Design review of a minibinder against PF1300

The site on UPF0248 protein PF1300 from Pyrococcus furiosus mixes charged side chains with aromatic rings and stretches of loop. A binder has to cover the nonpolar surfaces while leaving the polar groups beside them with either a partner or access to water.

Target sequence: MRKGSVKEVLAKIKYDPRENEEDYFIIIEHRGSYGNVRKIPVSLIELGHGYFFVGETQIPYHRILKVVRKDGRVVWESRKRGLK

Starting design, a minibinder of 77 residues: SRREFIRRLVEQAVLILMYGEDKGISLEDIERVKERLSPERREALSVAIELYRRYGPEEFRRNIKEPLFERLERLFQ

All structures and outcomes here are computed rather than measured, with each substitution judged by its predicted interface.

The first mutant is R8Y, in the binder's first helix. Arg8 forms salt bridges with target Glu46 and Glu56, lies against Phe53 and hydrogen bonds to the backbone of Gly55. The mutant is predicted to bind worse than the starting design. It has no reliable bound position, plausibly because a neutral tyrosine cannot replace arginine's pairing with the glutamates.

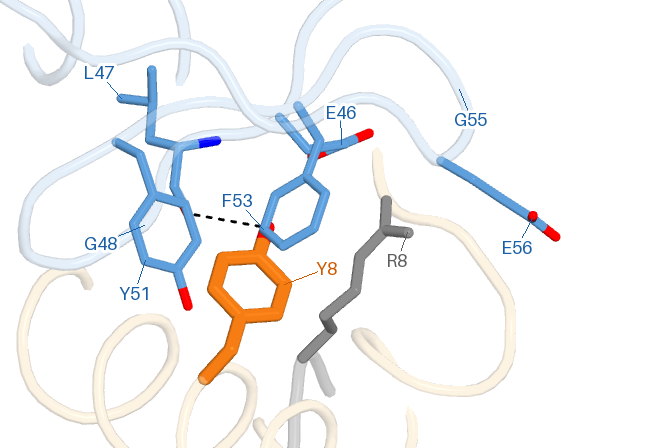
R8Y near target Glu46, Phe53 and Glu56, with the old side chain in gray, the new one in orange and target residues in blue. Here and below, any dashes link polar atoms that lie close in one sampled model; the text counts only contacts that most of the models share.

I25S changes a binder loop residue that rests against target Pro17. This is expected to hurt. The resulting pose is uncertain, but a small, polar serine probably covers the proline ring less well than isoleucine does.

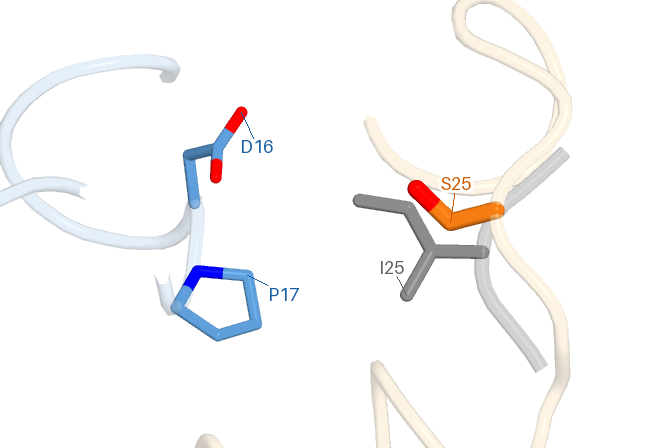
I25S beside target Asp16 and Pro17.

R8K keeps a positive charge where binder Arg8 meets target Glu46, Phe53, Gly55 and Glu56. Predicted binding is worse, and the starting design remains the running best. No dependable pose emerges. Charge alone seems insufficient, perhaps because lysine lacks the flat guanidinium group that can donate hydrogen bonds in several directions.

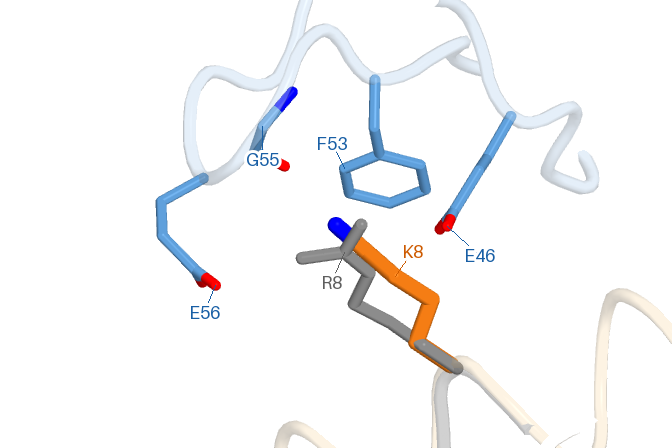
R8K laid onto the earlier design's pose, with target Glu46, Phe53, Gly55 and Glu56.

Q12L replaces a glutamine in the binder's first helix that only grazes target Tyr15, Glu46 and Leu47. The mutant is predicted to bind better and becomes the running best. Leu12 sits against Tyr15 and Glu46, while binder Leu15 gains contact with target Lys7 and Tyr15 and loses it with Gly48. Leucine likely offers the tyrosine ring a better nonpolar surface than an amide can.

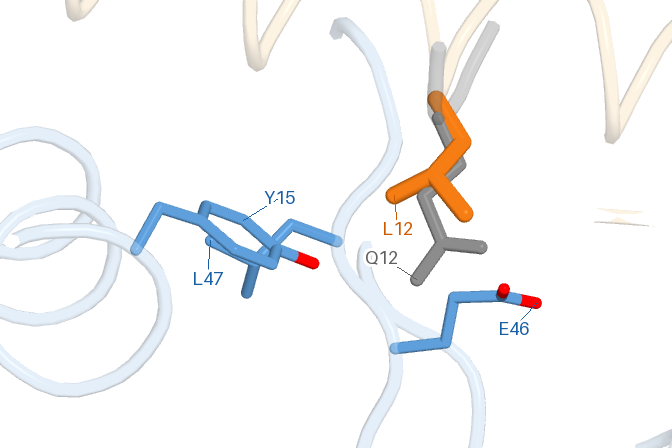
Q12L among target Tyr15, Glu46 and Leu47.

L12Y puts an aromatic ring in place of that leucine and its contacts with target Tyr15 and Glu46. The substitution is expected to hurt badly. The binder cannot be placed with confidence, and one possible reason is that the rigid ring is too large for the space.

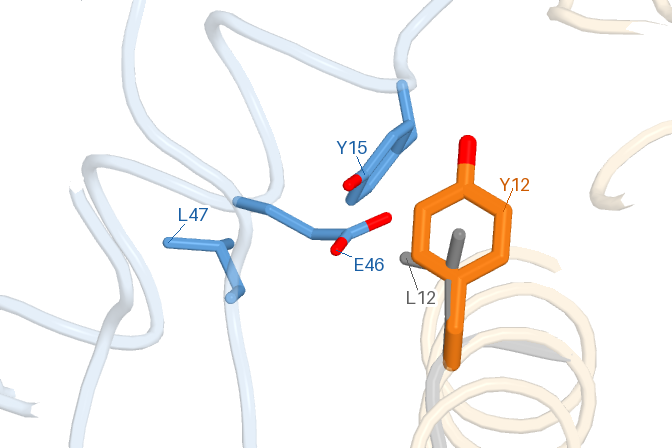
L12Y laid onto the earlier design's pose, with target Tyr15, Glu46 and Leu47.

In the binder's second helix, R36A shortens an arginine that hydrogen bonds to the backbone of target Lys14, Asp16, Pro17 and Glu19. This mutant is predicted to bind far worse than the running best. Its pose is unresolved, but alanine has no side-chain donors for those backbone carbonyls, so an anchor is probably lost.

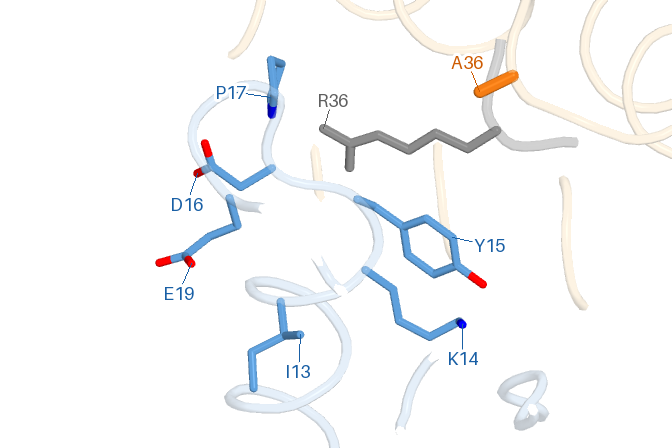
R36A laid onto the earlier design's pose, with target Lys14, Asp16, Pro17 and Glu19.

Y19I alters the first helix, where binder Tyr19 lies across target Ala11, Lys12, Tyr15 and Asp16 and hydrogen bonds to Asp16. The prediction is for much worse binding. No trustworthy arrangement results. A shorter, branched isoleucine presumably cannot span the surface that the ring covers.

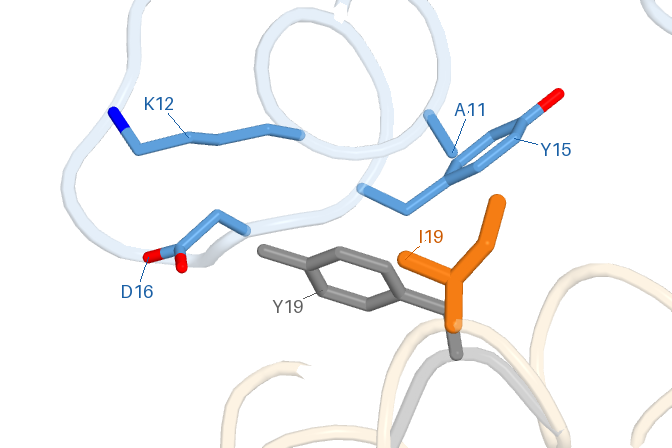
Y19I laid onto the earlier design's pose, with target Ala11, Lys12, Tyr15 and Asp16.

L15D introduces an acid into the first helix, where binder Leu15 touches target Lys7, Tyr15 and Leu47. It is expected to help, and the running best becomes Q12L/L15D. Of those contacts, Asp15 keeps only Tyr15. The salt bridge from binder Arg8 to target Glu56, seen in the starting design, is regained, and binder Glu11 loses a hydrogen bond to the backbone of target His49. Attraction to nearby Lys7 may favor aspartate, although this model shows no salt bridge between them.

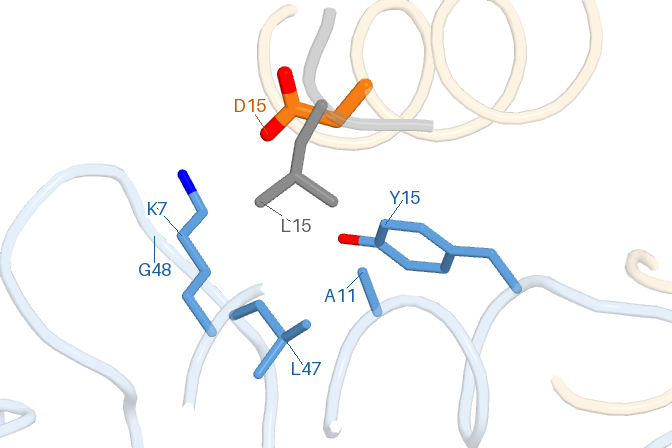
L15D near target Lys7, Tyr15 and Leu47.

L12W exchanges binder Leu12, which lies against target Tyr15 and Glu46, for tryptophan. Binding is predicted to be far worse. As with tyrosine, there is no reliable pose, which suggests that this position has little room for a bulky aromatic group.

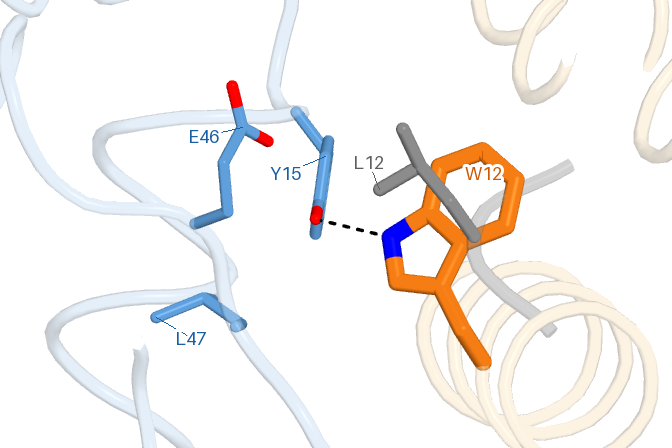
L12W beside target Tyr15, Glu46 and Leu47.

L17V trims a residue of the binder's first helix that makes no consistent contact with the target. The mutant is predicted to bind better, so Q12L/L15D/L17V is carried forward. Val17 has no consistent target contact either, and binder Tyr19 loses its hydrogen bond to target Asp16. The contacts do not explain the gain, though a change in the binder's own packing is possible.

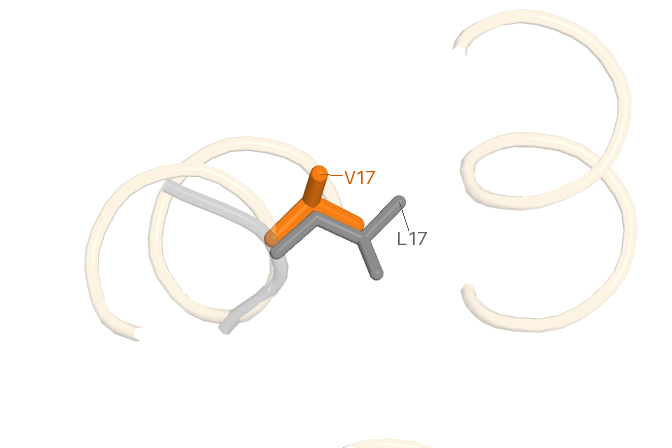
L17V, with no target residue close enough to be drawn.

R36E reverses the charge of the binder arginine that holds the target backbone at Lys14, Asp16, Pro17 and Glu19. This is expected to hurt greatly. Glu36 ends up near the like charge of target Glu21, while binder Tyr19 recovers its hydrogen bond to Asp16. Loss of the backbone bonds likely accounts for both the alanine and glutamate results, with repulsion a possible added cost here.

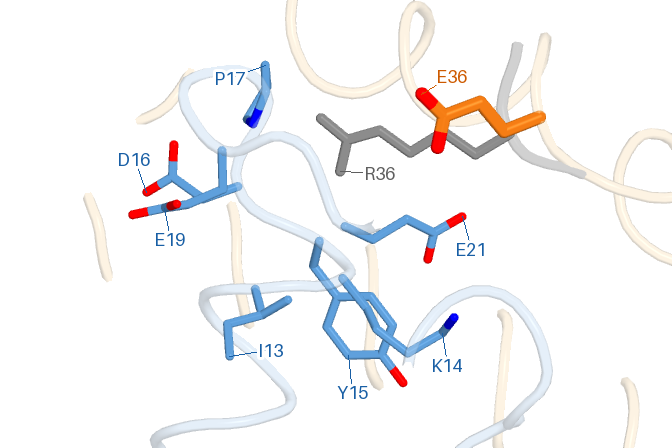
R36E with target Lys14, Asp16, Pro17, Glu19 and Glu21.

L12Q returns glutamine to the position where binder Leu12 meets target Tyr15 and Glu46. Against the running best, it is predicted to bind worse. Gln12 only brushes Tyr15, although the hydrogen bond from binder Tyr19 to target Asp16 returns. Leucine's snug nonpolar contact appears to matter in this background too.

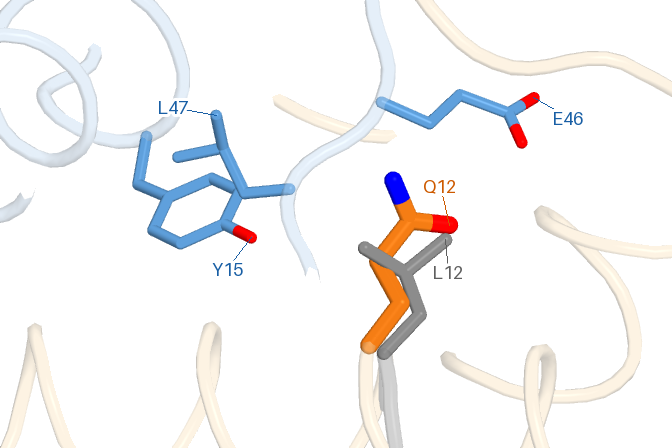
L12Q near target Tyr15, Glu46 and Leu47.

D15T swaps binder Asp15, which rests on target Tyr15, for a neutral, branched side chain. Much worse binding is predicted. Thr15 makes only glancing contact with target Lys7, Tyr15, Leu47 and Gly48, and binder Ile25 comes away from target Pro17. Threonine may fall between two options, supplying neither leucine's nonpolar reach nor aspartate's charge.

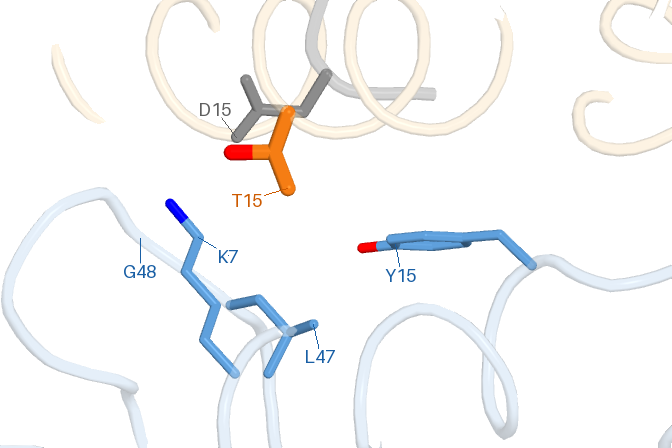
D15T among target Lys7, Tyr15, Leu47 and Gly48.

R8K is now made in Q12L/L15D/L17V, where binder Arg8 still engages target Glu46, Phe53, Gly55 and Glu56. Here it is expected to hurt severely. Lys8 finds no lasting partner, binder Leu12 and Arg41 lose their packing against Glu46, and binder Val33 parts from target Tyr15. These wider losses suggest that Arg8 helps seat the rest of the interface.

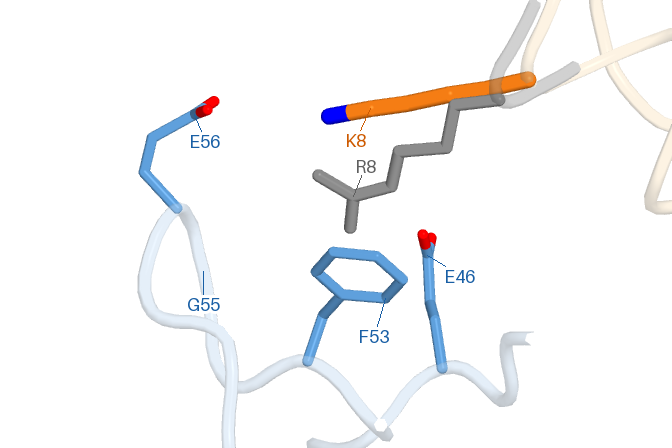
R8K beside target Glu46, Phe53, Gly55 and Glu56.

I25T keeps a branched side chain in the binder loop where Ile25 covers target Pro17, but makes it smaller and more polar. The mutant is predicted to bind far worse. Thr25 has no persistent contact, binder Asp29 and Arg32 meet Pro17 instead, and binder Asp15 forms a salt bridge with target Lys7. Taken with serine, this suggests that position 25 needs nonpolar bulk, for which the new contacts do not compensate.

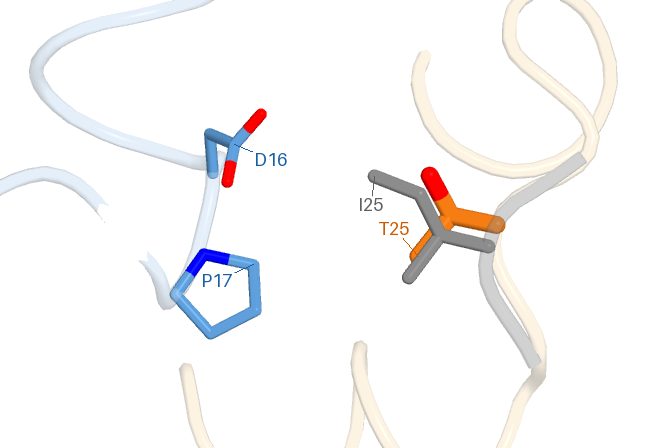
I25T next to target Asp16 and Pro17.

V33Y enlarges a valine in the binder's second helix that touches target Tyr15. It is expected to hurt considerably. Tyr33 reaches target Lys14 as well as Tyr15. Binder Asp15 gains a salt bridge to target Lys7 and a hydrogen bond to Tyr15, and binder Tyr19 bonds to target Asp16. However, binder Arg36 loses its hydrogen bonds to the backbone of Asp16 and Pro17. The larger ring probably displaces that anchor, at a cost greater than the added contacts repay.

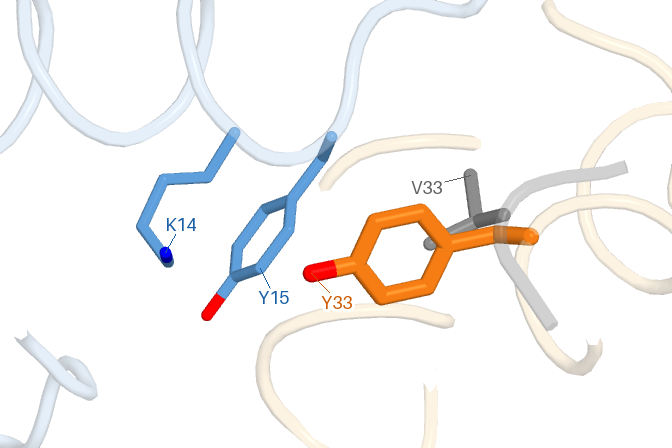
V33Y with target Lys14 and Tyr15.

The best design overall is Q12L/L15D/L17V, which has a confidently modelled interface and is predicted to bind far better than the starting design.

Final sequence: SRREFIRRLVELAVDIVMYGEDKGISLEDIERVKERLSPERREALSVAIELYRRYGPEEFRRNIKEPLFERLERLFQ

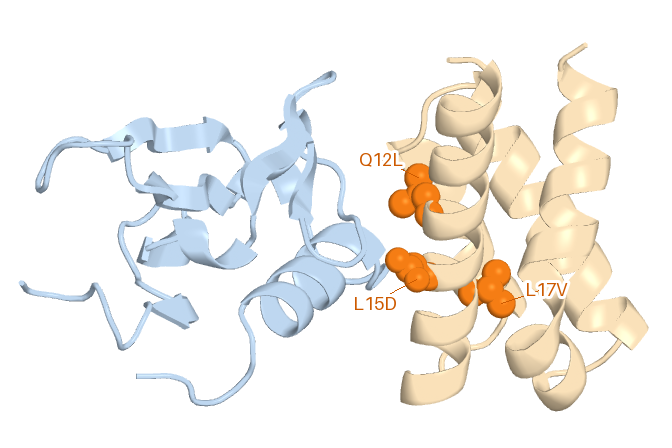
The whole final complex, with the target in pale blue, the binder in pale orange and the side chains that differ from the start (Q12L/L15D/L17V) as orange spheres.

The predictions favor a binder anchored by arginines. Binder Arg8 pairs with target Glu46 and Glu56 beside Phe53, and binder Arg36 holds the target backbone around Pro17. Nonpolar contact centers on target Tyr15, which is met by binder Leu12, Ile16, Tyr19 and Val33, while binder Ile25 covers Pro17. The ring of Tyr19 seems to matter more than its hydrogen bond, which the best design lacks. Aspartate is preferred to leucine or threonine at binder position 15, and valine to leucine at 17, for less certain reasons. Ile16 and binder Arg41, which forms a salt bridge with Glu46, are not varied, so their importance is untested.

The predictions argue against lysine or tyrosine at binder position 8, alanine or glutamate at 36, isoleucine at 19 and small polar residues at 25. At 12 and 33 they favor compact aliphatic side chains, avoiding glutamine at the former and aromatic bulk at either.